Tuning a minibinder against a bacterial DUF488 family protein

The target is a bacterial DUF488 family protein, or possibly one domain of it: MVQVRIKRVYEDFSETDGYRVLVDKLWPRGIKKEWLKYDYWAKDITPSAALRRWFHEDIPGHWNDFVVMYQKELEASQAVADFLTLIKPHPVITLLYASKEPVYNHARILRDYLEMHLKE

The starting binder has 86 residues: QTRAEKNMEVFMEIAAFQFERIARELKEAGEGSEESLSAVAASLIAKAIKSAEQFQREEEEAEERRRRGGGMSFEEEIEEALYHHQ

Modelled complex:
Amino acid sequence: MVQVRIKRVYEDFSETDGYRVLVDKLWPRGIKKEWLKYDYWAKDITPSAALRRWFHEDIPGHWNDFVVMYQKELEASQAVADFLTLIKPHPVITLLYASKEPVYNHARILRDYLEMHLKE
Amino acid sequence: QTRAEKNMEVFMEIAAFQFERIARELKEAGEGSEESLSAVAASLIAKAIKSAEQFQREEEEAEERRRRGGGMSFEEEIEEALYHHQ
């Protein structure tokens, strides 16, 4: 059974993380590229800049609408379809993100989306 | 289609989604008169236009800074502004 997890990029590497994917547009602050153990940097499956800017205007108030709007972007994205094919052979996928926000976090939406479509 | 038009489309899609949700809630509460729904739609459209115009100004300013100093792209500036590290 394929498992998709999320983890802050600043947490320690674990061999149990499986295939490690950075899912932020920017490289994480304070980490040299040669020191981060990751397998893929998936910049093009993150929320659009306009959607992120709008979300940030009222993070708690916009969260529920943001979930739906980001899901629509994911469904329409060829980059996401290609990414699903790339990760399908891996039994464990860990999505790495930099934000400190544990609840209002795009990586949670992406995790749920990927798990749903990997069962197919 | 220009970048400004694509951005306006995102903000207008958000407004349309918000309108559908609010209109449903008003109708379920017995408050979905044509006048009240029109007022909500007008408010959401005005907000969407203002947000899109502000976003466009920020994008144009970021591009000007990059041309002059070679700074980061507008998308990178948005991520930097939203990025919170502790």

The site spans a helical surface of the target and the loops beside it. Binder helix 1 lies against target Ala50, Leu51, Trp54, Asp65, Val68 and Met69. Helix 2 meets target Ala49, Ala50 and Arg53, while helix 3 faces Leu26 and the positively charged Lys25, Arg29 and Arg52.

All structures and binding effects here are computed, not measured. Each round compares a variant with the reference, meaning the best design so far.

1. Q: True or false: F55E would outperform the starting design. A: False, it is predicted to bind far worse. Binder Phe55, on helix 2, rests against target Ala49, Ala50 and Arg53, and with glutamate there, no reliable binding pose emerges. A charged group is probably a poor substitute for a ring covering two alanines.

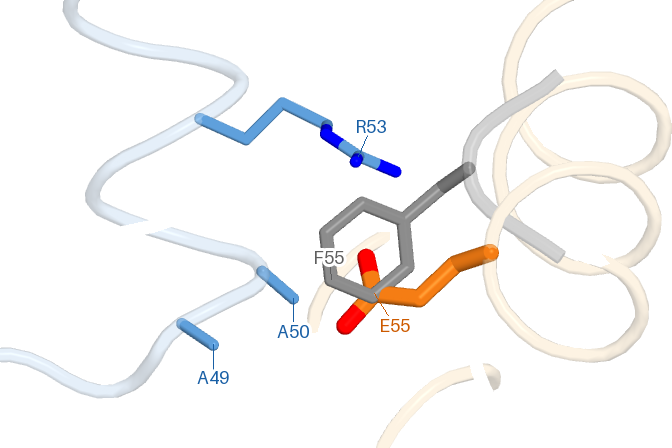
F55E beside target Ala49, Ala50 and Arg53, with the old side chain gray, the new one orange and target residues blue. Each close-up shows one of several predicted models, with close polar atoms joined by dashes; some don't hold up in repeat predictions, and the text doesn't count them.

2. Q: Is E58R harmful or helpful? A: Very harmful, the prediction says. Binder Glu58, also on helix 2, forms a salt bridge with target Arg53, and the variant cannot be placed with confidence. Reversing the charge likely turns attraction into repulsion.

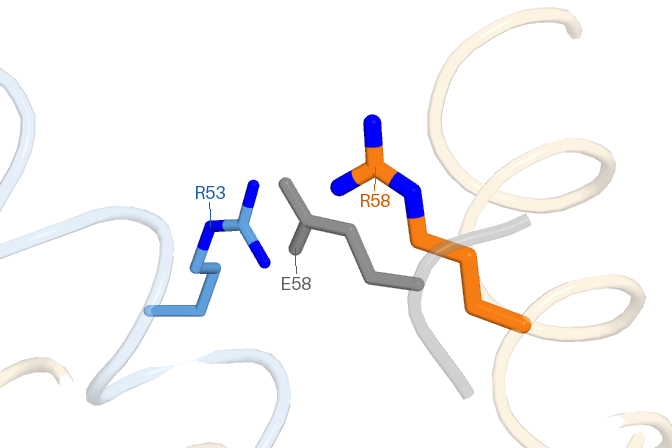
E58R with target Arg53.

3. Q: What is the expected affinity change for E80I? A: None to speak of, so the reference stays. On binder helix 3, isoleucine trades a salt bridge with target Arg29 for packing against the same residue. Elsewhere, binder His85 gains contact with target Ile59, and binder Glu75 loses its bridge to target Lys25. The gains and losses may cancel.

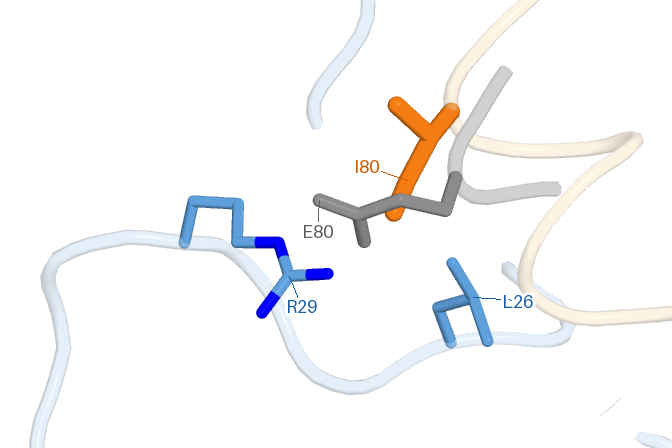
E80I with target Leu26 and Arg29.

4. Q: Are F55G and E79D together predicted to strengthen or weaken binding? A: To weaken it greatly. Glycine removes the binder's Phe55 ring, while aspartate shortens Glu79, a helix 3 residue that touches target Lys25 and Leu26 and pairs with Arg52. No dependable pose results. Losing the ring is a plausible cause, but this round cannot separate the mutations.

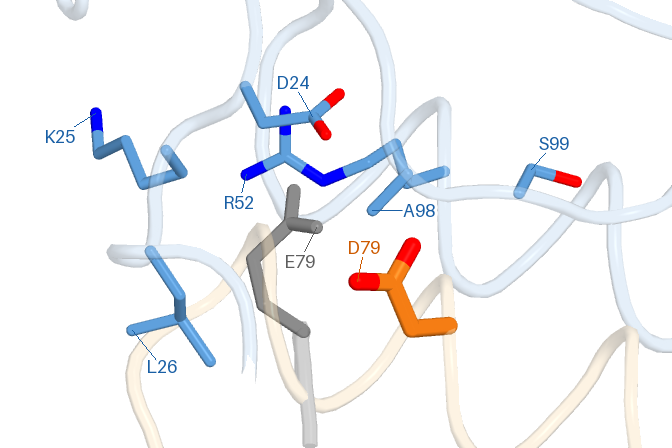
E79D laid onto the earlier design's pose, among target residues including Lys25, Leu26 and Arg52.

5. Q: Is E79K an improvement over the reference? A: No, it is a large step backward in predicted binding. The binder's salt bridge partner for target Arg52 becomes a positive charge, and the pose turns uncertain. Repulsion from target Lys25 and Arg52 is the likely reason.

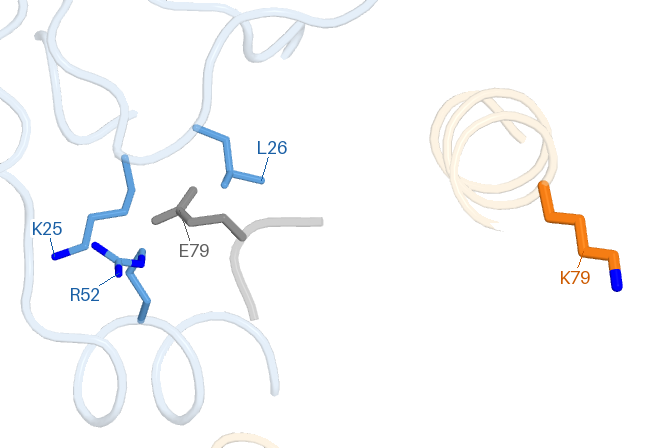
E79K laid onto the earlier design's pose, with target Lys25, Leu26 and Arg52.

6. Q: True or false: I14E would bind better than the reference. A: False, its computed binding is far worse. Binder Ile14, on helix 1, nestles against target Leu51, Trp54 and Met69, whereas the variant finds no convincing fit. Burying a carboxylate in this hydrophobic patch probably costs too much.

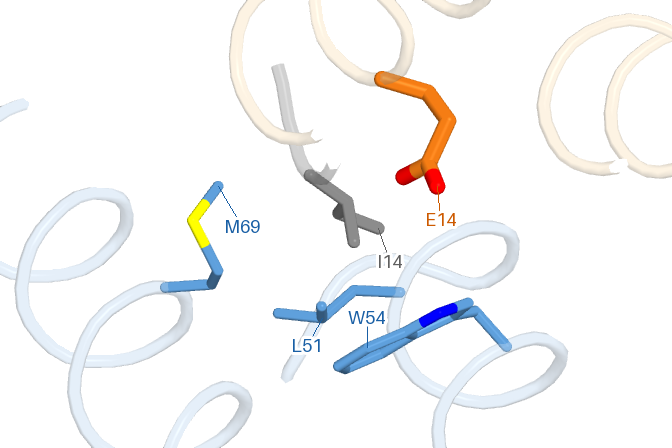
I14E laid onto the earlier design's pose, with target Leu51, Trp54 and Met69.

7. Q: Is E79Y harmful or helpful? A: Neither, by prediction, and it is not kept. The binder's tyrosine still touches target Leu26 but gives up Lys25 and the Arg52 salt bridge. That bridge appears dispensable, which suggests that lysine's trouble here comes from its positive charge.

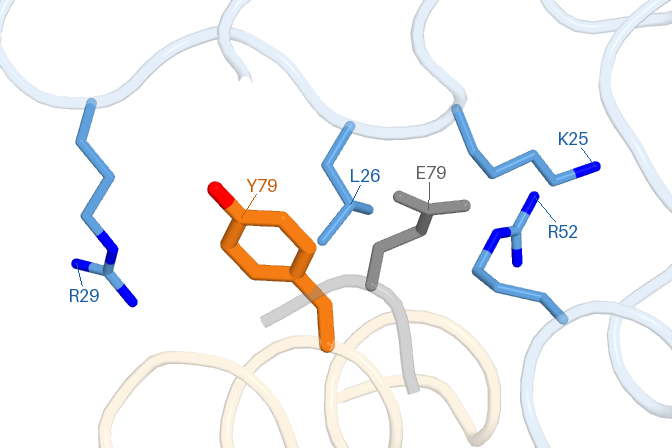
E79Y with target Lys25, Leu26, Arg29 and Arg52.

8. Q: What affinity change is expected from H84D? A: Essentially none, so histidine stays. Binder His84, at the end of helix 3, only grazes target Ala98, and aspartate only grazes target Lys100. Neither contact seems to count for much.

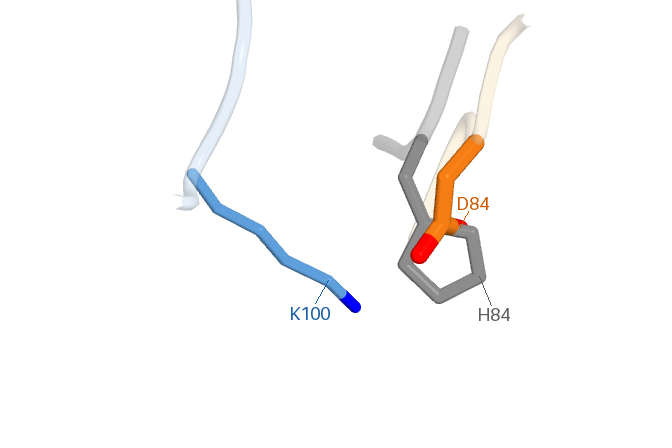
H84D with target Lys100.

9. Q: Is Q18D predicted to strengthen or weaken binding? A: To weaken it sharply. Binder Gln18, on helix 1, merely brushes target Trp54, His62 and Asp65, yet the variant has no trustworthy pose. Such light contacts do not explain the loss, though a new negative charge near target Asp65 may contribute.

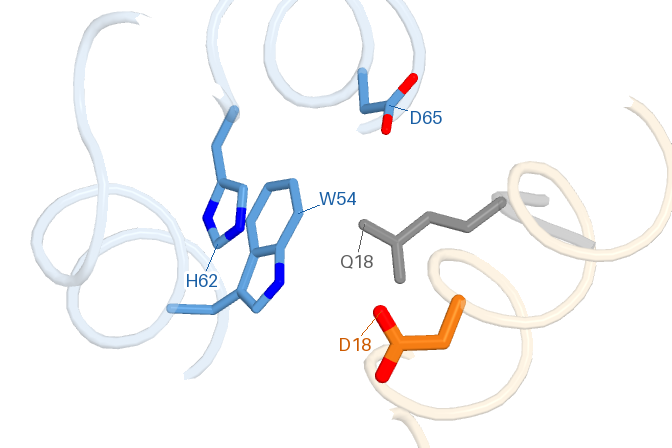
Q18D laid onto the earlier design's pose, with target Trp54, His62 and Asp65.

10. Q: Does Q56N improve on the reference? A: Yes, predicted binding improves, and this variant becomes the reference. Neither glutamine nor the shorter asparagine at this helix 2 position makes lasting contact with the target. Binder Gln86 picks up a contact with target Ser99, but the contacts offer no clear explanation.

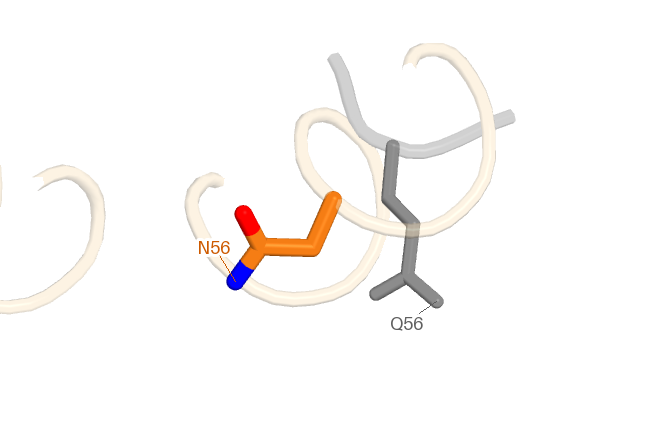
Q56N, with no target residue near enough to draw.

11. Q: True or false: F11L would outperform the new reference. A: False, the two are predicted to tie, and phenylalanine stays. Binder Phe11, on helix 1, leans on target Ala50, while leucine just skims Ala50 and Trp54. The ring apparently adds little over a smaller hydrophobic side chain.

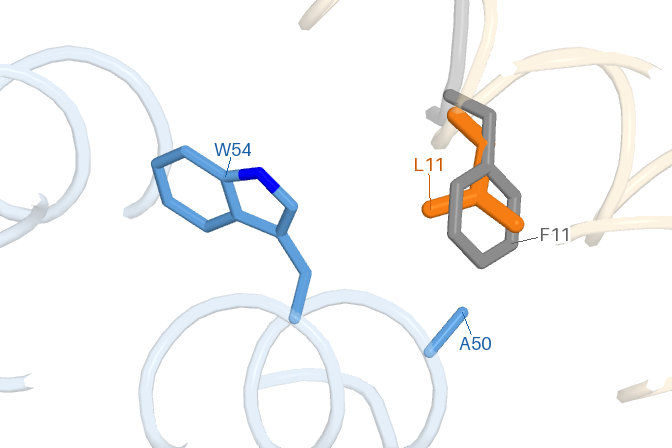
F11L with target Ala50 and Trp54.

12. Q: Is combining F55E with E58K harmful or helpful? A: Very harmful to modelled binding. The binder loses both its ring against target Ala49, Ala50 and Arg53 and its acidic partner for Arg53, leaving no reliable pose. F55E alone does severe damage in round 1, so the lysine's share is unknown.

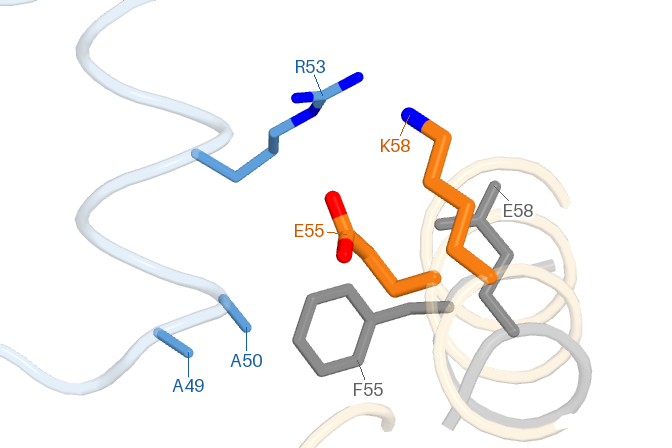
F55E and E58K with target Ala49, Ala50 and Arg53.

13. Q: What is the expected affinity change for E58V plus L82R? A: A large decrease. Valine cannot form Glu58's salt bridge to target Arg53, and arginine puts a positive charge on helix 3 where binder Leu82 meets target His56, close to Arg52. The variant's placement is uncertain, and either mutation could be responsible.

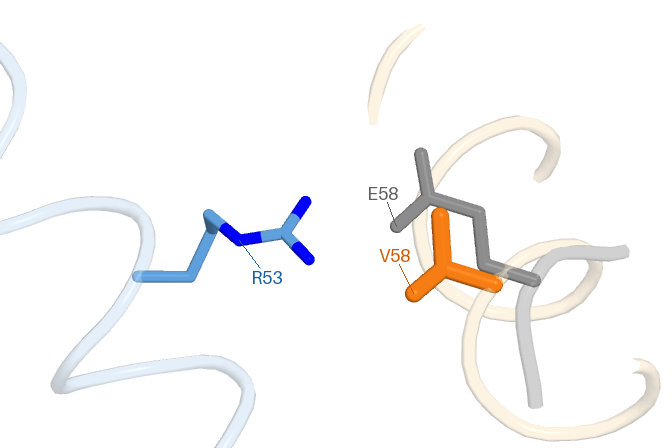
E58V laid onto the earlier design's pose, with target Arg53.

14. Q: With Q56N in place, is E79Y predicted to strengthen or weaken binding? A: Neither, and the reference holds. Binder Tyr79 lies against target Leu26 and Arg29, dropping glutamate's contacts with Lys25 and Arg52, while binder Gln86 leaves target Ser99. Aromatic packing may offset the missing salt bridge.

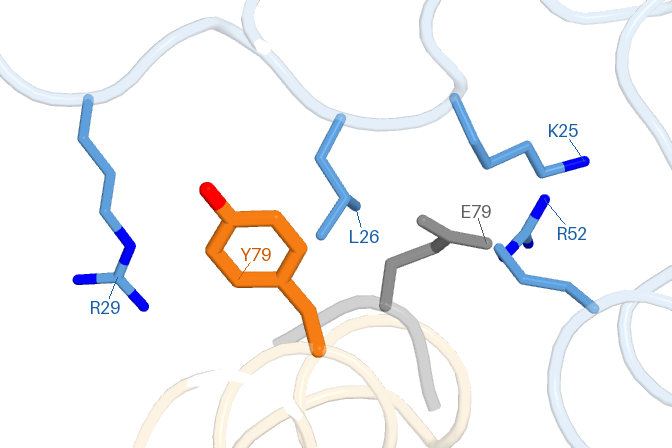
E79Y beside target Lys25, Leu26, Arg29 and Arg52.

15. Q: Is E79T an improvement? A: No, it is predicted to be on par and is not kept. Binder Thr79 retains only target Leu26, and binder Gln86 again loses target Ser99. However, binder Glu75 now pairs with target Arg52, so a neighbouring acid may cover for the one removed.

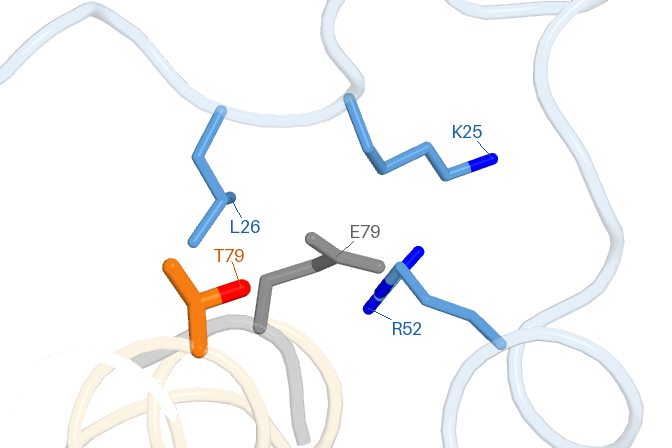
E79T with target Lys25, Leu26 and Arg52.

16. Q: True or false: E75D with E79D would outperform the reference. A: True, predicted binding is better, and both join Q56N in the reference. On helix 3, binder Asp75 bridges to target Lys25 and Arg52, where glutamate bridges only to Lys25. Binder Asp79 lets go of target Lys25 but keeps Leu26 and the Arg52 bridge, and binder Ile78 gains contact with target Arg53. Shorter acids may let the helix settle closer, though neither mutation can be credited alone.

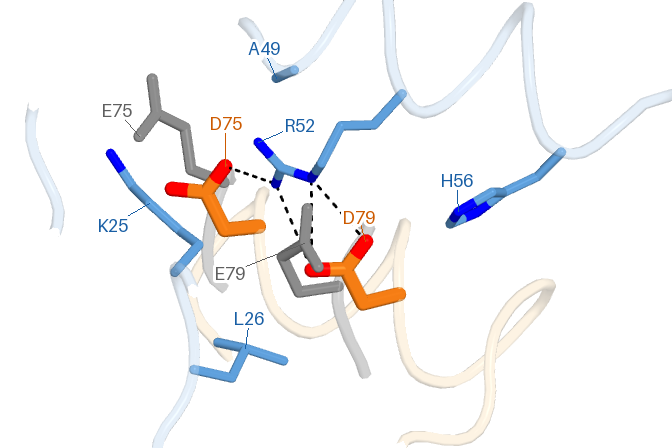
E75D and E79D with target Lys25, Leu26, Ala49, Arg52 and His56.

17. Q: Is L82I harmful or helpful? A: Neither, as modelled, so leucine stays. Both side chains at binder position 82 sit against target His56, and their matching size and hydrophobicity probably make them interchangeable.

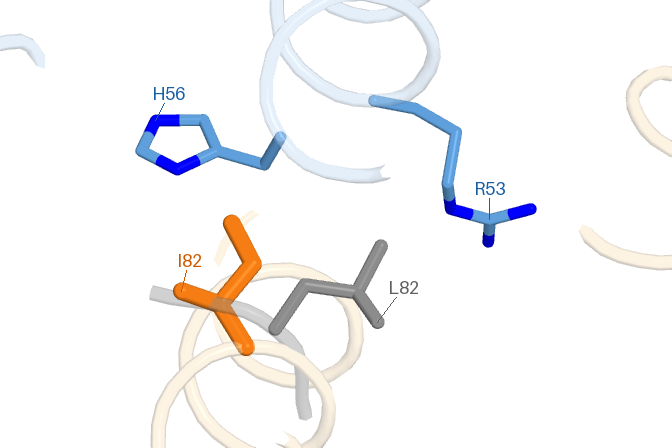
L82I with target Arg53 and His56.

18. Q: What is the expected affinity change for F17V? A: A large increase, and the reference adopts it. On helix 1, binder Val17 keeps phenylalanine's contacts with target Asp65, Val68 and Met69 and adds Lys72. Binder Glu13 also reaches target Met69 and Lys72, forming a salt bridge with the latter. The bulky ring may hold the helix away from a surface that valine fits more snugly.

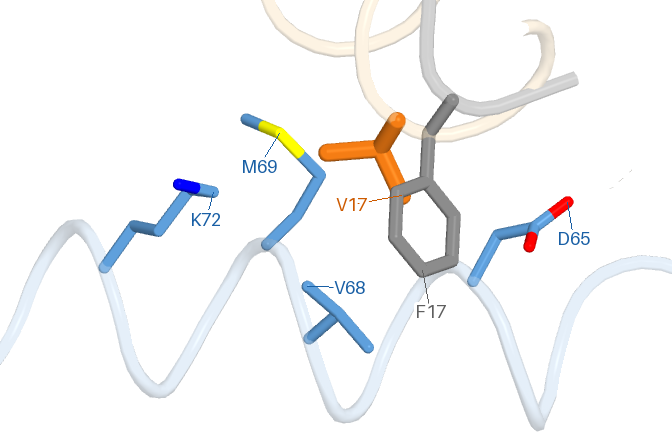
F17V with target Asp65, Val68, Met69 and Lys72.

19. Q: Is H84N predicted to strengthen or weaken binding? A: Neither, so the reference is unchanged. Binder His84 now rests against target Arg29 and hydrogen bonds to it. Asparagine keeps the bond without the packing, and binder His85 loses contact with target Lys100. Those losses appear to matter little.

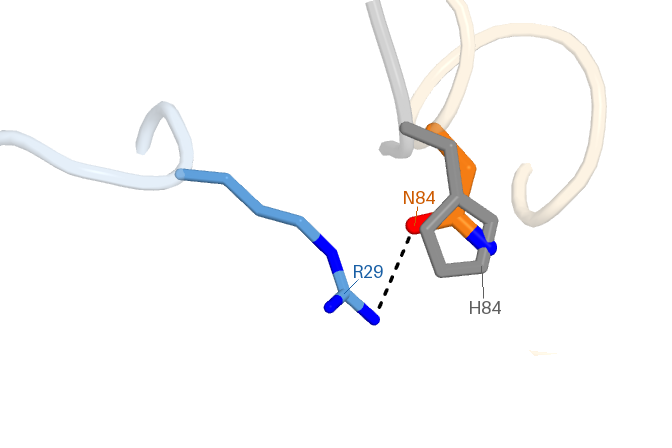
H84N with target Arg29.

The best design overall comes from round 18. It carries F17V, Q56N, E75D and E79D, has a confidently modelled interface, and is predicted to bind far better than the start.

Its sequence is: QTRAEKNMEVFMEIAAVQFERIARELKEAGEGSEESLSAVAASLIAKAIKSAEQFNREEEEAEERRRRGGGMSFDEEIDEALYHHQ

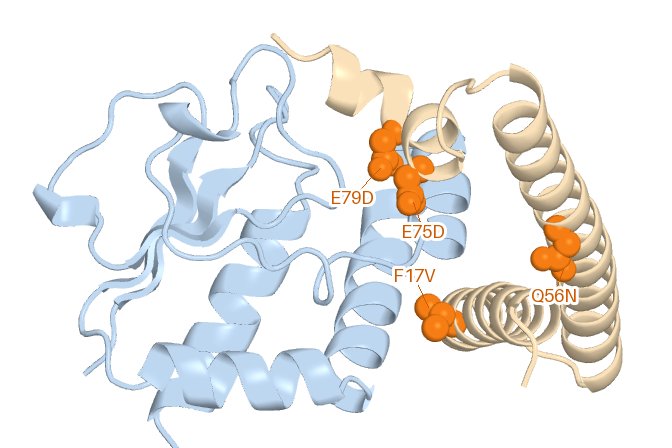
The final complex, with the target pale blue, the binder pale orange and the side chains that differ from the start as orange spheres.

So what does this target want? On binder helix 1, the predictions favor hydrophobic Ile14 against target Leu51, Trp54 and Met69, and a compact valine over phenylalanine at position 17. Binder Glu13 and Arg21 flank these with salt bridges to target Lys72 and Asp65. On helix 2, they favor the Phe55 ring over target Ala49 and Ala50, an acid at 58 facing target Arg53 and, for unclear reasons, asparagine at 56.

On binder helix 3, they favor a pair of aspartates at 75 and 79 beside target Lys25 and Arg52, although 79 tolerates tyrosine or threonine in place of glutamate. Binder positions 11, 80 and 84 allow some variation, and 82 accepts leucine or isoleucine. The predictions argue against acids at binder positions 14, 18 and 55, and against positive charges at 58 and 79, where the target already presents its own.